Student: What chemical problem does this site on the SH3 domain of human unconventional myosin-VIIb pose?

Tutor: Its strands carry nonpolar and aromatic side chains, and nearby loops carry charges of both signs. A binder has to cover the oily surface while accommodating charged groups that are costly to take out of water. Nothing here has been assayed: every structure and every effect on binding is a model's prediction.

Student: The target sequence is: ERSIFAMALQDRKATDDTTLLAFKKGDLLVLTKKQGLLASENWTLGQNDRTGKTGLVPMACLYTIPT

The starting minibinder, 94 residues long, is: MSYKEAFSKIVRGEKPESEADLDNVAKLIGDGEKEDLNELIDIVKEEYKKGEISEDDMESVVRVLKFVRNNPDRLTLLQRREIIKARRMLLLNQ

Here is the predicted structure of the unmutated complex.
């Protein structure tokens, strides 16, 4: 099954809300799928390759790697 | 004109002479075998040893190259080329 990848365009610091993904600019994010199943086209679920953590990422903060 | 020399310049944050040079490096990484990626990782580490890049920059680039090397079944050849190109463009101010 092929993964979709994105790269973080800016930093996002960890917060009390553990559903939100933390990342640094340039981090590789592994997306399960790009879609609105999470109730918004503005957010997607991704895993930060560097930290191994999974959480929600604002679409505005990422650059999706072309296929 | 060595692709390895072009890659070293890109790692140092130097602008390649043309977009074609960036594309050629991306193709080497995208089409390369595991050994080619290992060699590129060594180049990044050598630039760090020379004092040309920070430890943080070296670790960041090496992590991306290792991800590409270690996940051949998760990436198409085009994704390999684009992920390295995007990484370089975002972090090395290209």
């Amino acid at each position: 099954e092929r993964s979709i990848f994105a790269m973080a365009l800016q930093d996002r610091k960890a917060t009390d809300d553990t559903t939100l993904l933390a990342f640094k600019k340039g981090d590789l994010l592994v997306l399960t799928k790009k879609q609105g199943l999470l109730a918004s086209e503005n957010w997607t679920l991704g895993q930060n390759d560097r930290t191994g953590k999974t959480g929600l990422v604002p679409m505005a903060c990422l650059y999706t790697i072309p296929t | 004109m060595s692709y390895k020399e072009a890659f070293s310049k890109i790692v140092r944050g130097e602008k390649p002479e043309s977009e074609a040079d960036l594309d050629n490096v991306a193709k080497l990484i995208g089409d390369g075998e595991k050994e080619d990626l290992n060699e590129l990782i060594d180049i990044v580490k050598e630039e760090y040893k020379k004092g040309e890049i920070s430890e943080d920059d070296m670790e960041s680039v090496v992590r991306v190259l290792k991800f590409v090397r270690n996940n051949p079944d998760r990436l198409t050849l085009l994704q390999r080329r684009e992920i390295i190109k995007a990484r370089r463009m975002l972090l090395l101010n290209q």

What happens when we swap the binder's lysine 27 to arginine?

Tutor: Predicted affinity is about unchanged. The swap keeps a positive charge in helix 2, and the model cannot place the binder reliably with either residue. The starting sequence remains the working design.

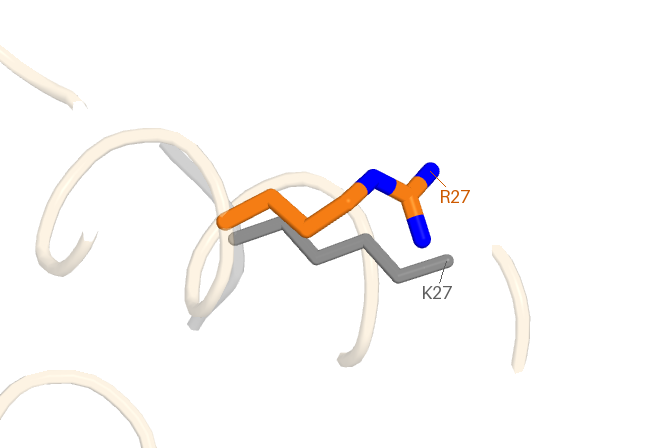
Lysine 27 to arginine, with the old side chain in gray and the new in orange; target residues, blue in the close-ups, are too distant to appear here. Dashes in these pictures mark polar contacts in a single prediction; the discussion ignores those that don't recur across predictions.

Student: And leucine 28 to lysine?

Tutor: This variant is slightly more likely to bind, by the model, and becomes the working design. The binder now has a discernible position on the target, although Lys28 makes no consistent contact with it. Replacing an oily side chain with a charged one may act indirectly, through how helix 2 sits within the binder.

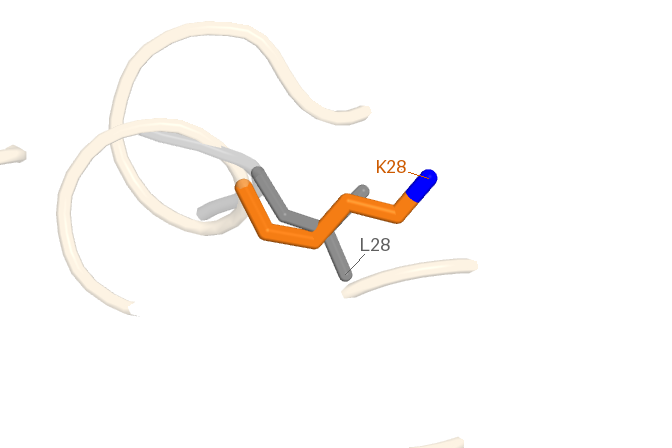
Leucine 28 to lysine, with no target residue near enough to show.

Student: What about arginine 87 to tyrosine?

Tutor: It performs about the same in silico and is not kept. Arg87, in helix 5, rests against the target's Met7. With tyrosine the binder's placement becomes uncertain, so we cannot say whether the ring takes over that contact.

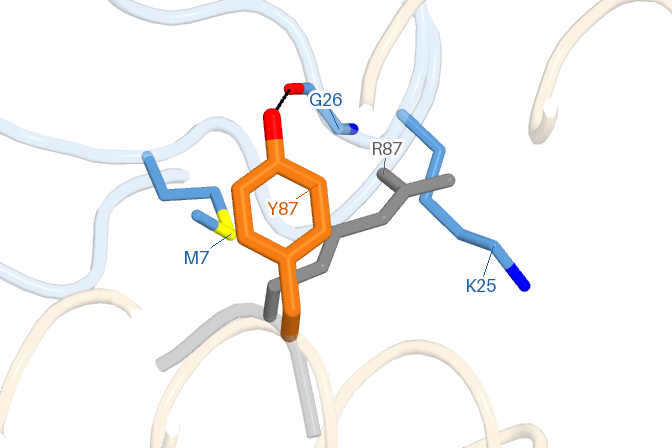
Arginine 87 to tyrosine, beside the target's Met7, Lys25 and Gly26.

Student: How does leucine 75 to arginine fare?

Tutor: Predicted affinity falls, so leucine stays. Leu75 lies in a binder loop against the target's Phe5, and the arginine variant has no dependable placement. An aromatic ring probably finds a better partner here in a compact hydrocarbon than in a long, charged side chain.

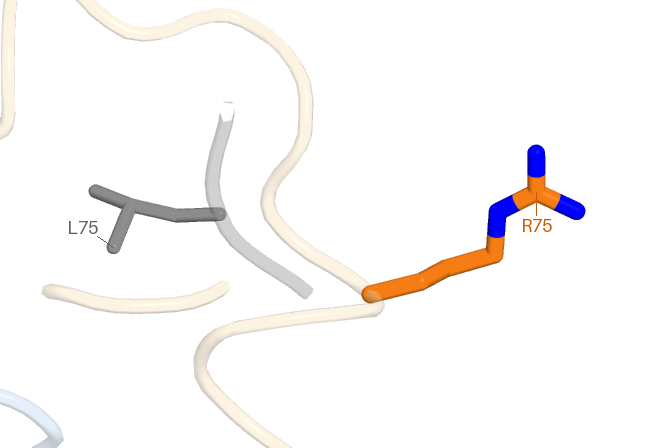
Leucine 75 to arginine, with the old binder overlaid on the new pose and no target residue in range.

Student: What does arginine 63 to glutamine do?

Tutor: It is predicted to impair binding and is dropped. Arg63, in helix 4, lies against the target's Arg50, and with glutamine the model loses a clear arrangement. Arginines can stack their flat ends despite sharing a charge, and the shorter glutamine may be unable to supply that packing.

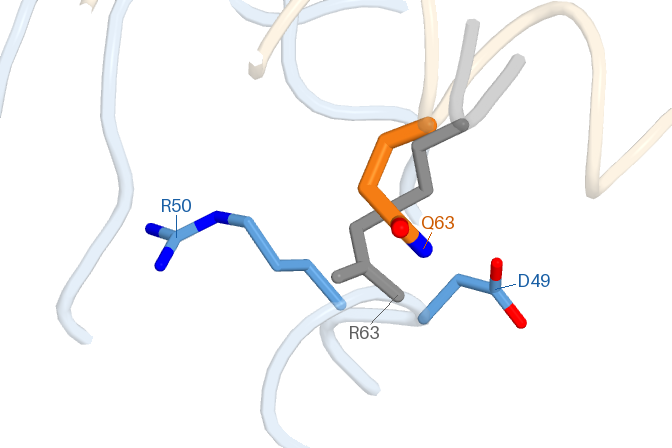
Arginine 63 to glutamine, near the target's Asp49 and Arg50.

Student: And serine 60 to alanine?

Tutor: That variant underperforms in silico, so we keep serine. Ser60, in helix 4, only grazes the target's Gly26, yet removing its hydroxyl leaves the complex ill defined. So faint a contact does not explain the loss.

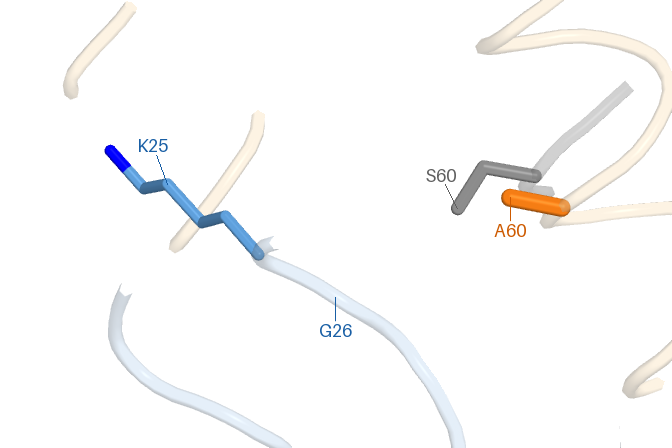
Serine 60 to alanine, near the target's Lys25 and Gly26.

Student: What comes of alanine 86 to isoleucine?

Tutor: The swap is computed to be unfavorable and is set aside. Ala86, in helix 5, sits against the target's Tyr63, whereas isoleucine gives no trustworthy fit. A methyl group plausibly lets the helix approach closely, leaving too little room for a branched side chain.

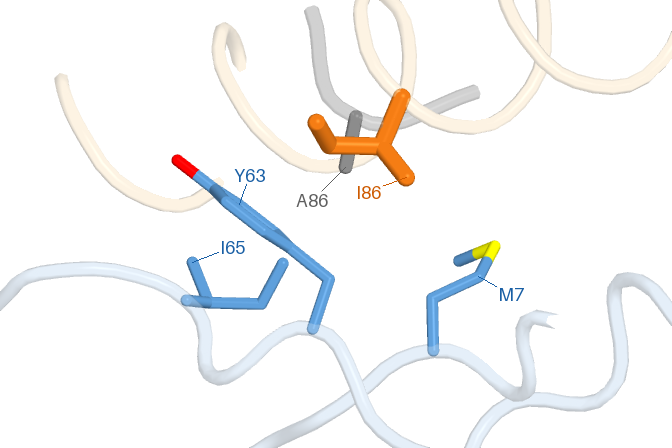
Alanine 86 to isoleucine, with the target's Met7, Tyr63 and Ile65.

Student: What about valine 64 to glutamate?

Tutor: By the model, this variant is less likely to bind, and valine stays. Val64, in helix 4, lightly brushes the target's Met7 and Gly26. With glutamate the placement is unresolved, perhaps because a carboxylate would lose water beside that uncharged surface and get little in return.

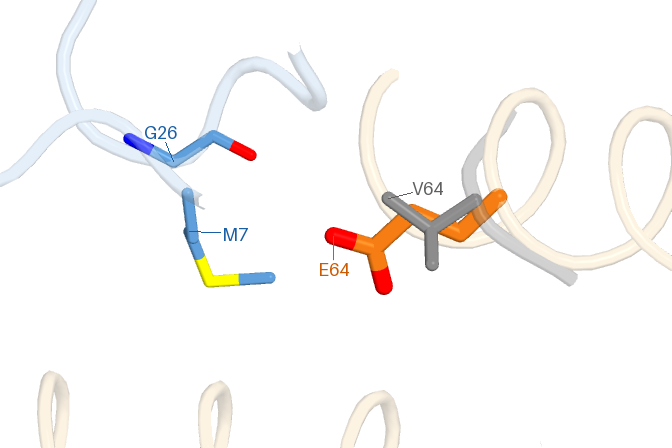
Valine 64 to glutamate, beside the target's Met7 and Gly26.

Student: And methionine 89 to leucine?

Tutor: It is computed to be about neutral and is not carried forward. Met89, in helix 5, leans on the target's Tyr63, while leucine has no lasting contact. Meanwhile the binder's Gln94 comes to rest on the target's Lys25, so the loss and gain may offset each other.

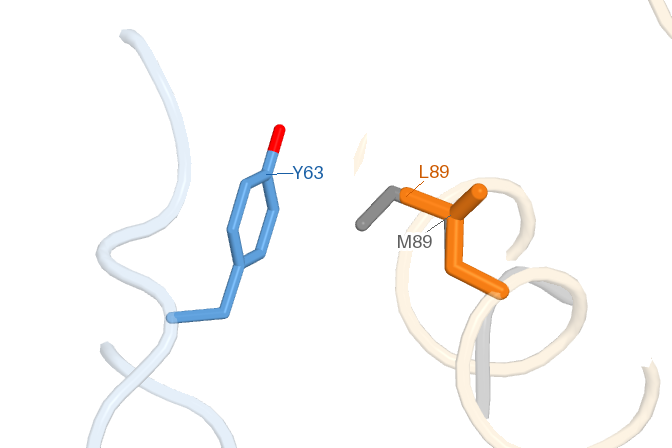
Methionine 89 to leucine, near the target's Tyr63.

Student: What does lysine 27 to arginine do in the current working design?

Tutor: Predicted affinity rises sharply, and Arg27 joins the working design. Neither residue holds a contact with the target. Elsewhere, the binder's Arg63 now has its charge close to the target's Arg50, and the binder's Leu90 loses its packing on the target's Leu9. Neither change explains the gain.

The same swap made no predicted difference beside Leu28, so its benefit depends on the neighboring swap to Lys28. The pair may influence the binder's own structure.

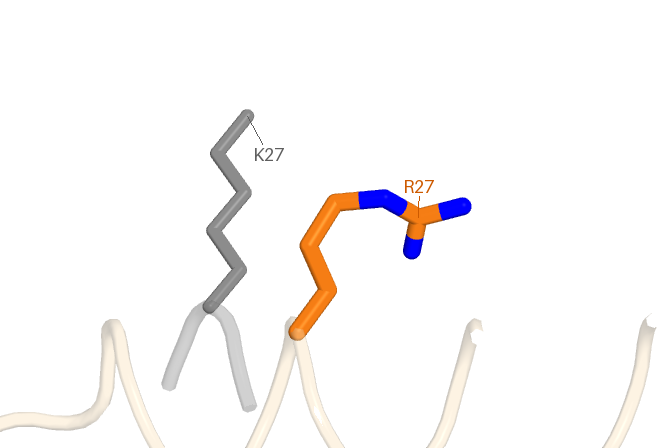
Lysine 27 to arginine, with no target residue close enough to draw.

Student: How about arginine 63 to aspartate?

Tutor: This variant is far less likely to bind, by the model, and is rejected. Arg63 lies along the target's Arg50, positive beside positive. Aspartate could in principle offer attraction, but the model finds no convincing complex with it. Since both glutamine and aspartate lose ground, arginine's reach and packing probably matter more than the repulsion.

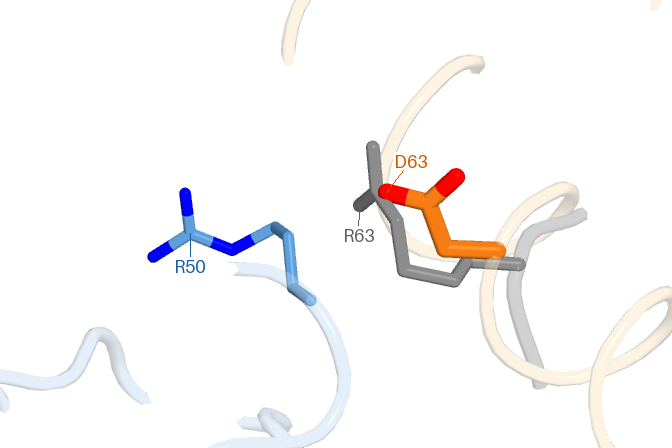
Arginine 63 to aspartate, beside the target's Arg50.

Student: And aspartate 73 to asparagine?

Tutor: It is predicted to impair binding severely, so aspartate stays. Asp73, in a binder loop, has no persistent target contact, yet the asparagine variant cannot be placed with confidence. The contacts offer no reason. As the two residues are similar in shape, the charge may help organize the binder's loop.

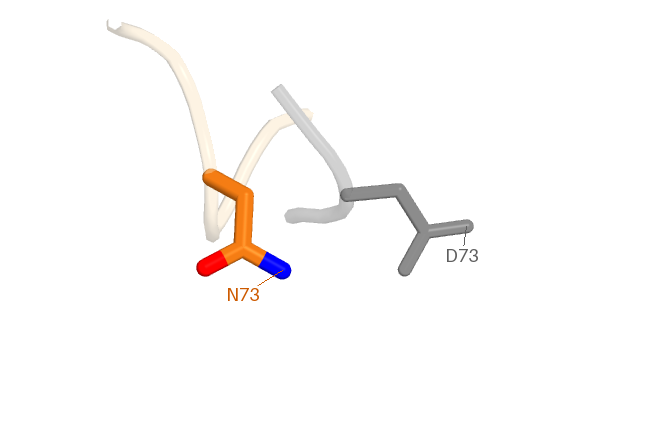
Aspartate 73 to asparagine, with the old binder overlaid on the new pose and no target residue near enough to show.

Student: What happens with arginine 88 to leucine?

Tutor: It outperforms the working design by a wide margin in silico and replaces it. Position 88 is in helix 5, and neither side chain steadily engages the target. The binder's Thr76 loses its contact with the target's Arg2, which hardly accounts for the improvement. Leucine may pack better within the binder, or shedding a positive charge may help, but both are conjecture.

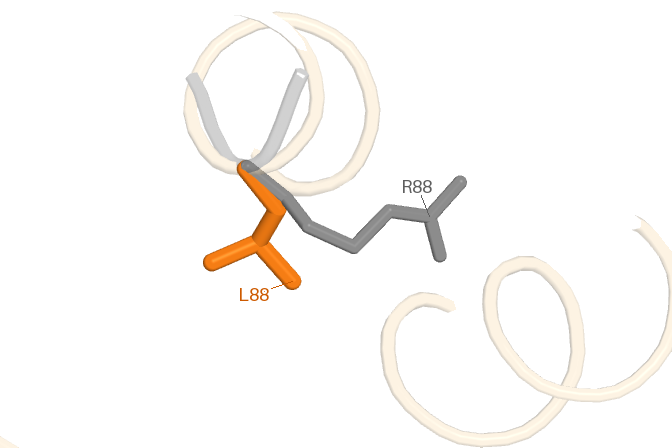
Arginine 88 to leucine, with no target residue in range.

Student: And glutamate 82 to glutamine?

Tutor: Predicted affinity holds about level, and glutamate stays. Either residue, from helix 5, lies against the target's Pro66, and the variant restores the contact between binder Thr76 and target Arg2. Shape seems to count for more than charge beside this proline.

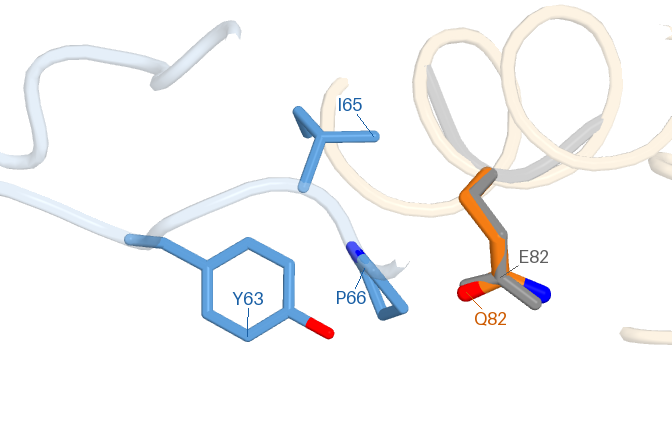
Glutamate 82 to glutamine, with the target's Tyr63, Ile65 and Pro66.

Student: What about aspartate 56 to glutamine?

Tutor: The variant is about as likely to bind, by the model, and is not adopted. Asp56, in helix 4, skims the target's Lys24, and glutamine skims the target's Asp11 as well. The target's Arg2 gains a backbone hydrogen bond with binder Asp73 and packing from binder Thr76. Binder Arg87 meets target Gly26, and the close approach of like charges between binder Arg63 and target Arg50 disappears. Extra contacts need not raise predicted affinity.

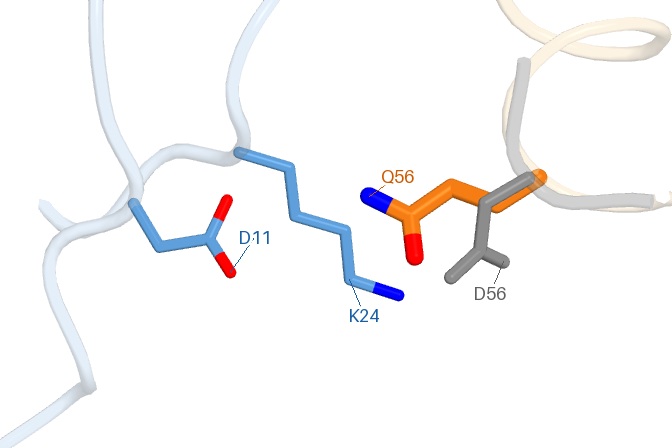
Aspartate 56 to glutamine, near the target's Asp11 and Lys24.

Student: How does isoleucine 83 to leucine fare?

Tutor: It roughly ties in silico, so isoleucine remains. Both isomers reach from helix 5 to the target's Leu28 and Ile65, suggesting that this oily patch tolerates either branching pattern. Binder Ser60 gains a hydrogen bond to the backbone of target Gly26, and binder Arg63 trades its like-charge approach to target Arg50 for a salt bridge with target Asp49. Against that, binder Ala86 loses contact with target Met7.

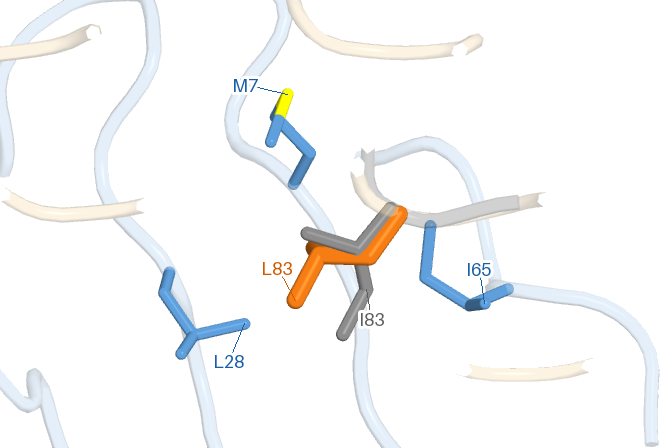
Isoleucine 83 to leucine, with the target's Met7, Leu28 and Ile65.

Student: And serine 60 to glutamine?

Tutor: Predicted affinity falls slightly, and serine is kept. Ser60 just brushes the target's Lys25 and Gly26, while glutamine hydrogen bonds to the Lys25 backbone and presses against Gly26. Binder Thr76 also regains target Arg2. However, binder Ile83 exchanges target Leu28 for Phe5, and binder Leu90 loses target Lys25. The larger residue may disturb nearby packing. With alanine also unfavorable, the position seems to suit something both small and polar.

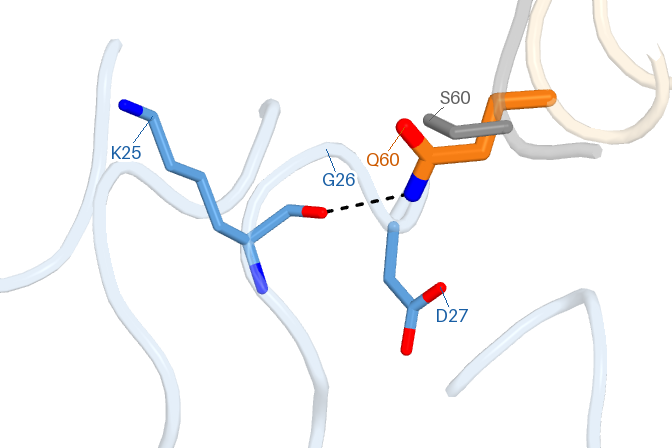
Serine 60 to glutamine, beside the target's Lys25, Gly26 and Asp27.

Student: Which design comes out best overall?

Tutor: The one combining lysine 27 to arginine, leucine 28 to lysine and arginine 88 to leucine. It far outperforms the start in silico, and its interface is predicted with confidence.

Its sequence is: MSYKEAFSKIVRGEKPESEADLDNVARKIGDGEKEDLNELIDIVKEEYKKGEISEDDMESVVRVLKFVRNNPDRLTLLQRREIIKARLMLLLNQ

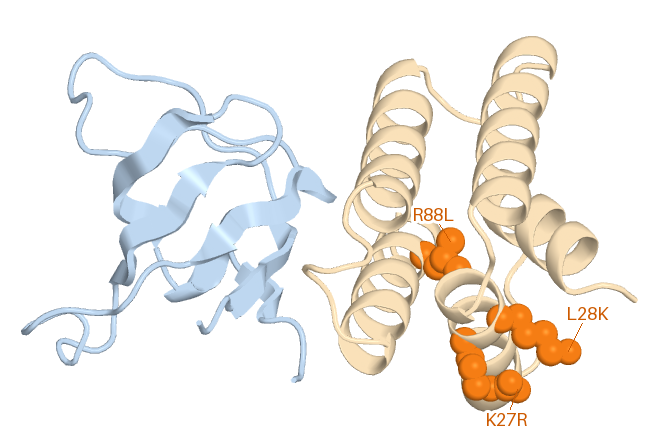
The whole final complex, with the target in pale blue, the binder in pale orange and the side chains that differ from the start as orange spheres.

Student: So what does this target want from a binder?

Tutor: The predictions favor a largely nonpolar face built from helices 4 and 5 and the loop between them. The binder's Val64, Phe67 and Ile83 cover the target's Leu28, while its Phe67, Arg74, Leu75 and Gln79 surround the target's Phe5. Binder Ala86, Arg87 and Leu90 cover target Met7, with Ala86 also against target Tyr63. Binder Glu82 and Leu78 meet target Pro66 and Thr67, respectively.

On the binder, the model prefers leucine at 75, a small residue at 86, serine at 60 and arginine at 63. It tolerates glutamine at 82 and leucine at 83. It disfavors glutamate at 64, arginine at 75, bulk at 86, shortening Arg63 and neutralizing Asp73. The predicted gains come from Arg27, Lys28 and Leu88, none of which steadily touches the target, so the predictions favor preserving the contact face while tuning the residues around it.